# An antibody Fv against a bacterial DNA-binding protein

Picture a tyrosine near the end of a short helix, with an arginine on one side and a methionine on the other. It sat in the middle of the site we will explore, on a bacterial DNA-binding protein. Nothing here was measured: every structure and every effect on binding is a prediction.

The target: MDAKLKIEPRLFSVKELARYMSLSVSSVYAMVEKKQIPFKRFGKKTIRFDRKEIDAWIDGHYNKSYGVG

The starting antibody Fv: VH: QVQLVQSGAEVKETGESLNISCKVSGNISESISLSWVRQMPGNGLEWMGRINIGASFSNYRPSFQGHVTISADKSTSTAYLQWRSLKASDTAMYYCARHRFIYSPRPSLRVALDIWGQGTMVTVSS VL: EIVMTQSPLTLPVTPGAPASISCRSSQSLLDDHGYNELDWYLQKPGQSPQLLIYLGSNRASGVPDRFSGSGSGTDFTLKISRVEAEDVGVYYCMQTDDDFDFGQGTRLEIK

Numbering is sequential along each chain. In the starting model, heavy-chain CDR-H3 lay against the target's Tyr20 and Arg19, while CDR-H2 reached a hydrophobic patch around Met21. Acidic light-chain residues met the target's Lys15 and Arg19. Each variant was built on the best design so far, the incumbent, and compared with it.

## Heavy-chain R110Q

Bearing R110Q, the binder was predicted to bind with about unchanged strength. Arg110, in CDR-H3, had sat near the like charge of the target's Arg19, which glutamine only grazed. Any relief may have been offset by heavy-chain Ser108 losing its backbone hydrogen bond to target Glu16. The starting design stayed.

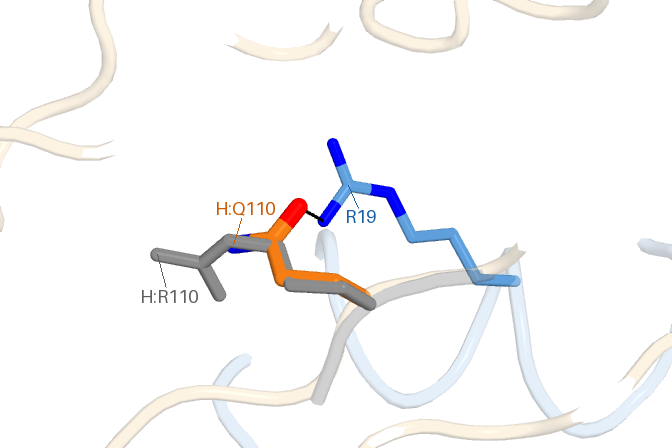
Heavy-chain R110Q beside target Arg19, with the old side chain gray, the new one orange and target residues blue. Each close-up shows one of several predicted models, with close polar atoms joined by dashes; the text follows the consensus of the predictions, so the two can differ.

## Heavy-chain G54R

With G54R, the binder was now predicted to bind more readily. Gly54, in CDR-H2, had hardly reached the target's Ile58. Arginine packed against Ile58 and Asp55, formed salt bridges with Asp55 and Asp59, and hydrogen-bonded to the Asp55 backbone. A long, positive side chain apparently suited this acidic helix face, and the variant became the incumbent.

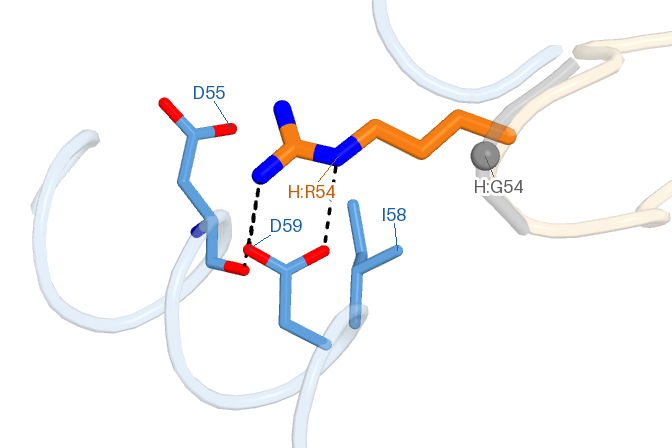
Heavy-chain G54R with target Asp55, Ile58 and Asp59.

## Heavy-chain Y103L and S104F

Predicted binding after Y103L and S104F, both in CDR-H3, was weaker. Tyr103 had brushed the target's Phe12, Tyr20 and Arg51, whereas leucine only brushed Pro9. Neither residue at 104 made steady contact, and light-chain Thr96 lost a backbone hydrogen bond to target Arg19. We cannot divide the blame, and both mutations were dropped.

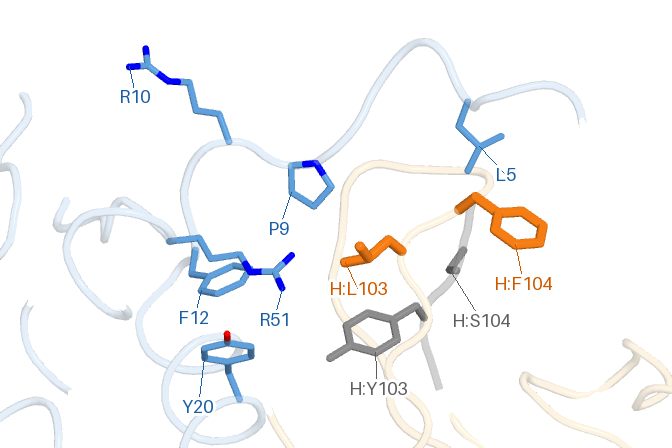
Heavy-chain Y103L and S104F near target Pro9, Phe12, Tyr20 and Arg51.

## Heavy-chain R54N and S58T

Carrying R54N and S58T in CDR-H2, the binder was expected to bind less strongly. Asparagine gave up the salt bridges and merely grazed the target's Ile58 and Tyr62, while position 58 remained marginal. New hydrogen bonds elsewhere evidently did not compensate. The lost charge is the likelier cause, given the glycine result, and Arg54 stayed.

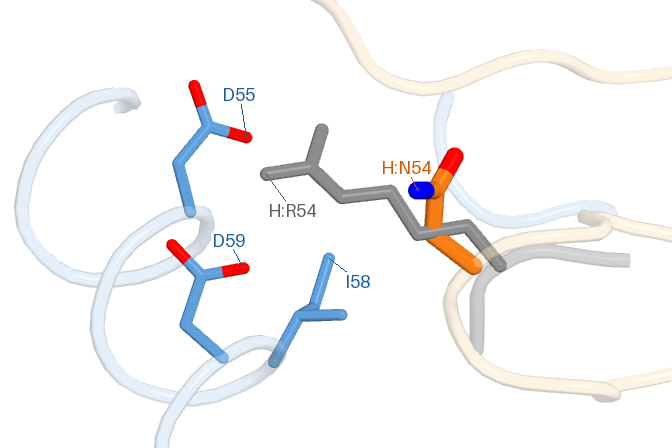
Heavy-chain R54N with target Asp55, Ile58 and Asp59.

## Heavy-chain P105I and L109F

With P105I and L109F in CDR-H3, the modelled binder bound far less readily. Phenylalanine kept leucine's packing on the target's Phe12, Glu16, Arg19 and Tyr20, and position 105 had no steady contact either way. Some CDR-H2 contacts slipped, including Phe57 against target Met31. Extra bulk or a changed loop shape may have shifted the fit; neither mutation was kept.

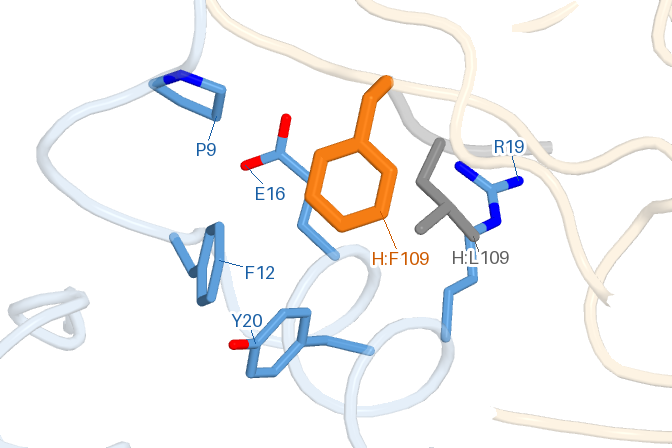
Heavy-chain L109F among target Phe12, Glu16, Arg19 and Tyr20.

## Heavy-chain S104N and light-chain E37Y

Computed binding after S104N and E37Y was weaker. Light-chain Glu37, in CDR-L1, had formed a salt bridge with the target's Arg19; tyrosine just packed there. Light-chain Asp97 picked up a bridge to that arginine but lost a backbone hydrogen bond to target Lys15. Heavy-chain Asn104 scarcely reached the target. Losing the glutamate plausibly mattered, and the pair was discarded.

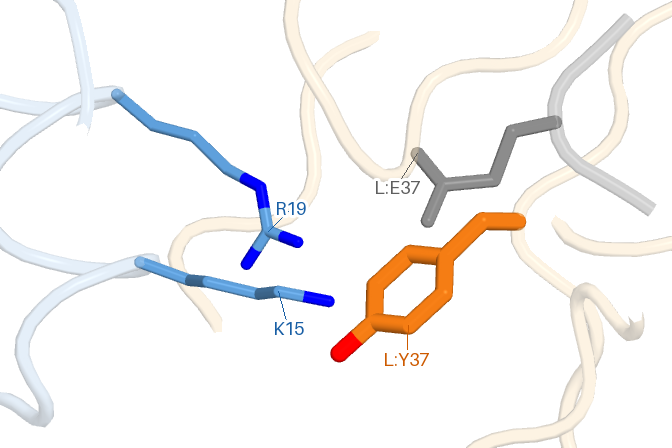
Light-chain E37Y near target Lys15 and Arg19.

## Heavy-chain P105E

Bearing P105E, the binder was predicted to bind less strongly. Neither residue touched the target steadily, so contacts offer no explanation. Proline restricts the backbone and may have helped shape CDR-H3, which would also fit the isoleucine variant. Pro105 stayed.

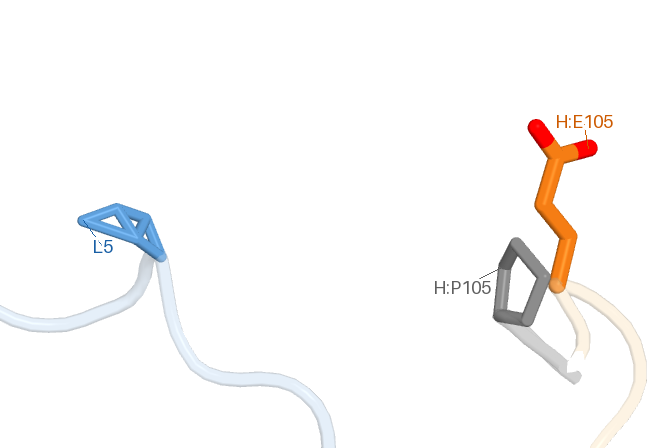
Heavy-chain P105E near target Leu5.

## Heavy-chain S31N and S33N

With S31N and S33N in CDR-H1, the binder was now expected to bind more readily. The serines had made little or no contact. Both asparagines hydrogen-bonded to the backbone of the target's Tyr20; Asn31 also packed on that residue, and Asn33 bonded to target Ser22.

Heavy-chain Ile51 and Asn52 gave up backbone hydrogen bonds to Ser22 in exchange. Why might the trade have paid? Asparagine reaches farther than serine, and helix ends often expose backbone groups that need partners. The pair shared the credit and joined Arg54 in the new incumbent.

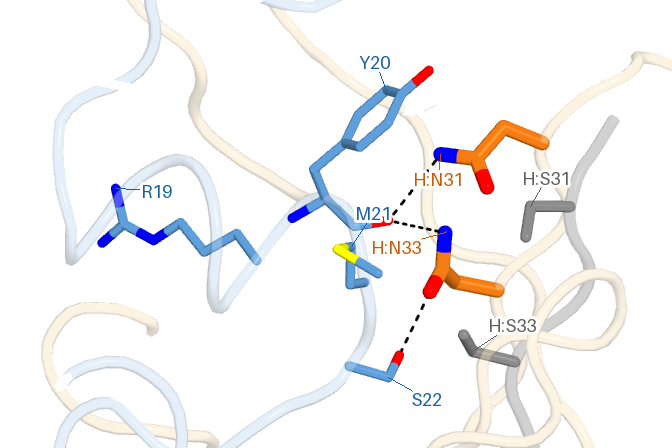
Heavy-chain S31N and S33N beside target Tyr20, Met21 and Ser22.

## Light-chain D98Y

Predicted binding after D98Y was weaker. Neither aspartate nor tyrosine at this CDR-L3 position made steady contact with the target, leaving the decline unexplained. The aspartate was retained.

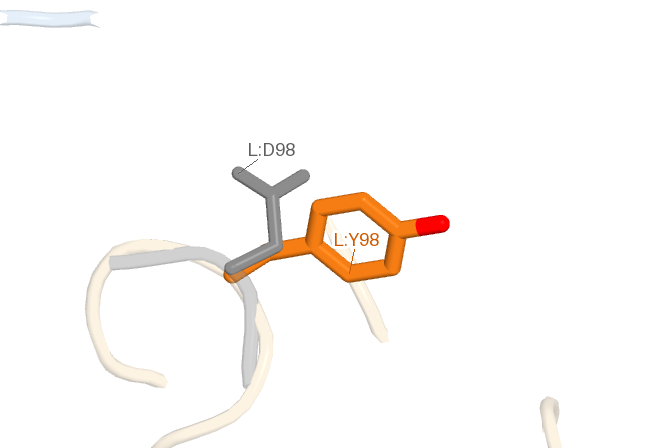
Light-chain D98Y, with no target residue close enough to be drawn.

## Heavy-chain N33G and light-chain D97N

Carrying N33G and D97N, the modelled binder bound less strongly. Heavy-chain Gly33 lost the hydrogen bonds to the target's Tyr20 and Ser22. Light-chain Asn97 kept its backbone hydrogen bonds to target Lys15 and Arg19 but, being neutral, lost the Lys15 salt bridge. Either loss could have hurt, and the incumbent stood.

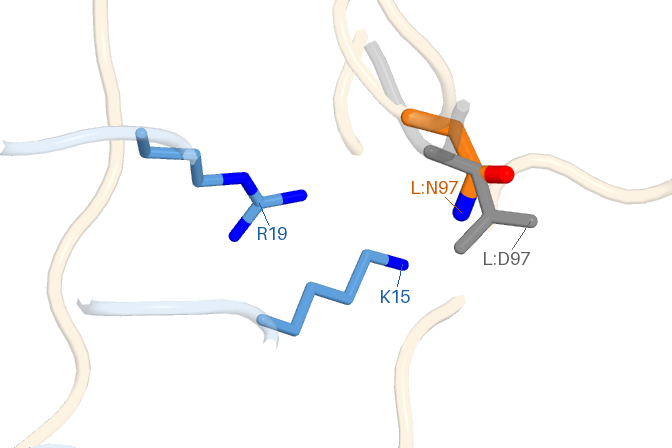
Light-chain D97N with target Lys15 and Arg19.

## Heavy-chain S104T

With S104T, the binder was predicted to bind much as before. Serine had skimmed the target's Lys4 and Leu5, and threonine skimmed Ile7. An extra methyl group seemingly mattered little at this fringe, and it was not adopted.

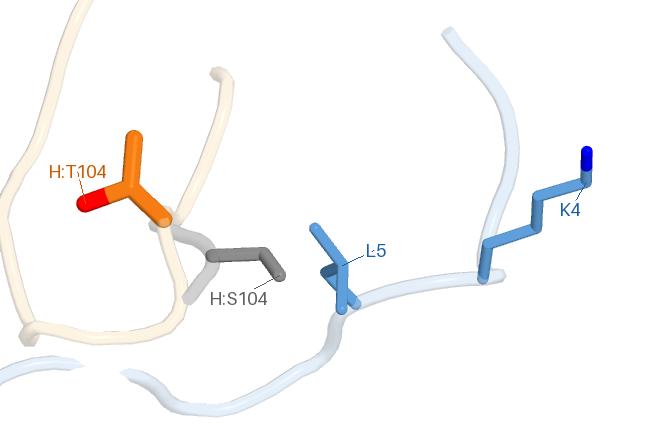
Heavy-chain S104T near target Lys4 and Leu5.

## Heavy-chain P105E and light-chain D98Y

Computed binding after P105E and D98Y together was weaker, as it had been for each separately. Heavy-chain Glu105 now grazed the target's Lys6 and Ile7, and light-chain Tyr98 packed on target Val25. However, light-chain Thr96 and Asp97 lost backbone hydrogen bonds to target Arg19 and Lys15, respectively, perhaps outweighing that new packing. The pair was set aside.

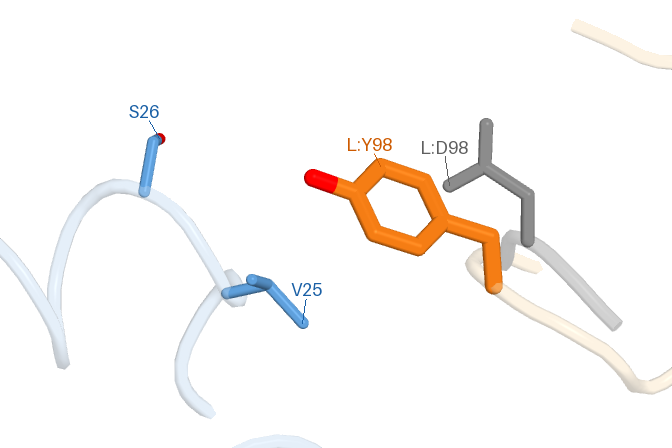
Light-chain D98Y near target Val25 and Ser26.

## Heavy-chain S58G and light-chain S61R

Bearing S58G and S61R, the binder was expected to bind about as strongly. Heavy-chain Gly58 turned a glancing contact with the target's Ser22 into a hydrogen bond between backbones, and neighboring Asn59 bonded likewise. Light-chain Arg61, in CDR-L2, lost serine's faint touch on target Met1. Extra hydrogen bonds brought no clear gain, so the incumbent remained.

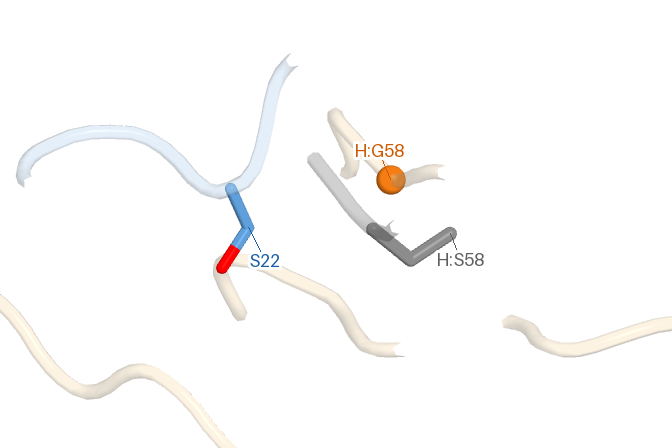
Heavy-chain S58G beside target Ser22.

## Heavy-chain F101N

With F101N, the binder was now predicted to bind less readily. Phe101, in CDR-H3, had packed against the target's Arg19 and Tyr20, whereas asparagine made no steady contact. Heavy-chain Arg54 and light-chain Asp97 also lost hydrogen bonds. A broad aromatic face probably suited those flat target side chains better than a small amide, and Phe101 stayed.

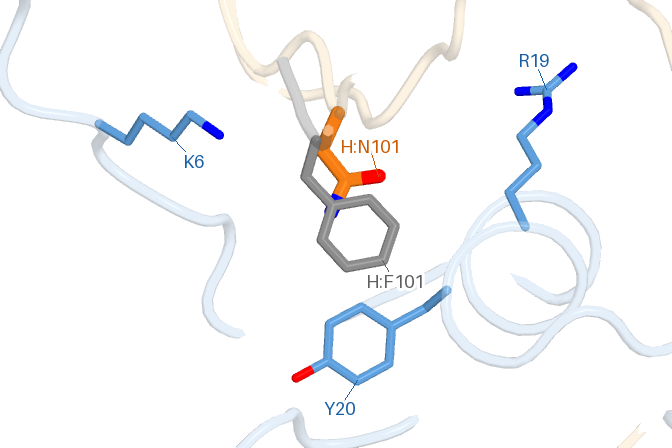
Heavy-chain F101N near target Arg19 and Tyr20.

## Heavy-chain E30K and S104T

Predicted binding after E30K and S104T was about the same. Glu30, in CDR-H1, had bridged to the target's Arg51 in the starting model but had no steady partner in the incumbent, which may explain why charge reversal was tolerated. Lys30 and Thr104 found no partners either, and neither was adopted.

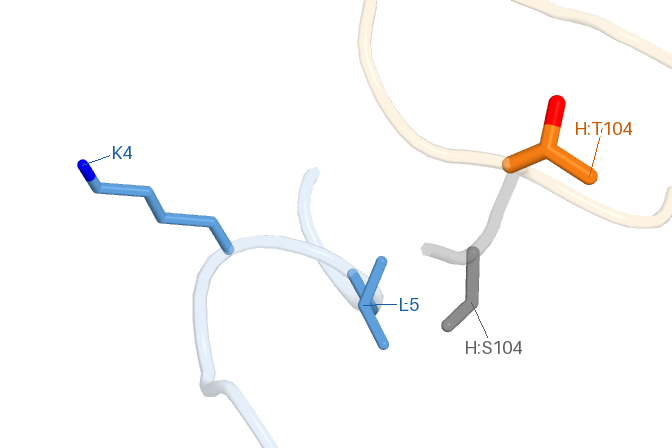
Heavy-chain S104T near target Lys4 and Leu5.

## Heavy-chain N31F

Carrying N31F, the binder was predicted to bind far less strongly. Asn31 had packed on the target's Tyr20 and hydrogen-bonded to its backbone. A phenyl ring cannot make that bond and might crowd the site, but this variant could not be placed reliably on the target, so its contacts are unknown. Asn31 was kept.

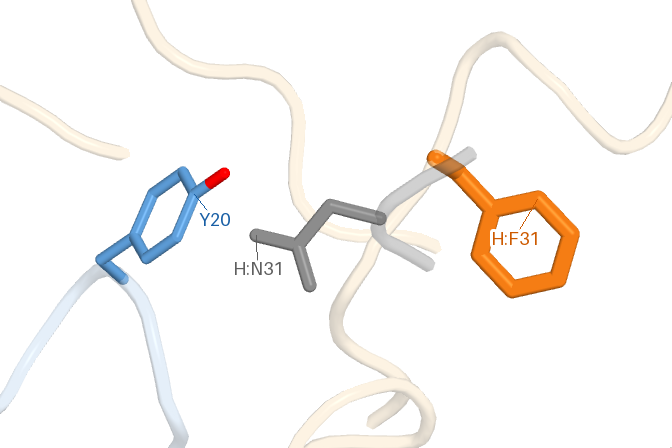
Heavy-chain N31F beside target Tyr20, with the variant laid onto the earlier design's pose.

## Heavy-chain S104T and L109K

With S104T and L109K, the modelled binder bound far less readily. Lys109 kept the backbone hydrogen bonds but lost leucine's packing on the target's Arg19 and Tyr20, and brought its charge near target Arg10. Thr104 made no steady contact and had changed little alone, which points to the lysine. Together with the phenylalanine variant, this suggests a preference for a mid-sized hydrophobic residue. The incumbent held.

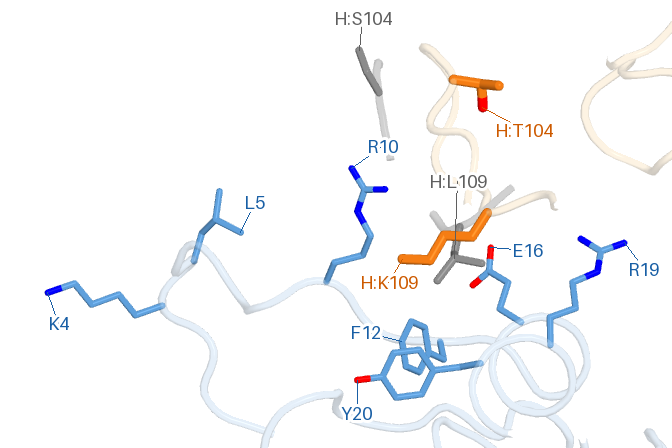
Heavy-chain L109K and S104T, with target Arg10, Phe12, Glu16, Arg19 and Tyr20.

## What this target wants from a binder

The best design carried heavy-chain S31N, S33N and G54R. It was predicted to bind far more strongly than the start, with moderate confidence in its modelled interface.

Its sequence: VH: QVQLVQSGAEVKETGESLNISCKVSGNISENINLSWVRQMPGNGLEWMGRINIRASFSNYRPSFQGHVTISADKSTSTAYLQWRSLKASDTAMYYCARHRFIYSPRPSLRVALDIWGQGTMVTVSS VL: EIVMTQSPLTLPVTPGAPASISCRSSQSLLDDHGYNELDWYLQKPGQSPQLLIYLGSNRASGVPDRFSGSGSGTDFTLKISRVEAEDVGVYYCMQTDDDFDFGQGTRLEIK

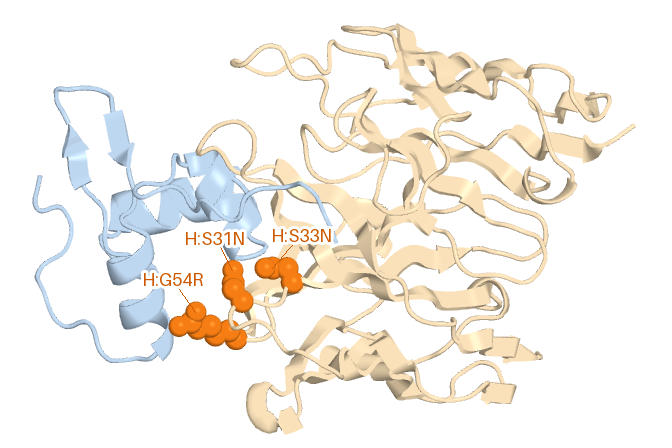
The final complex, with the target pale blue, the binder pale orange and side chains that differ from the start as orange spheres.

So we return to the target's Tyr20. The predictions favor compact hydrogen-bonding partners for its backbone, here heavy-chain Asn31 and Asn33, with aromatic Phe101 and aliphatic Leu109 packing against it and Arg19. They favor heavy-chain arginine at 54 opposite the target's Asp55 and Asp59, and keeping acidic light-chain Glu37 and Asp97 opposite Arg19 and Lys15, although those acids were only changed in pairs with other mutations. Heavy-chain Phe57 covered the target's Met21, Leu23, Met31 and Trp57, but was never varied.

The predictions argue against a bulky ring at heavy-chain 31, a small polar residue at 101 and a positive charge at 109. They also favor leaving heavy-chain Pro105 and light-chain Asp98 alone: even residues with no steady target contact were not always free to change.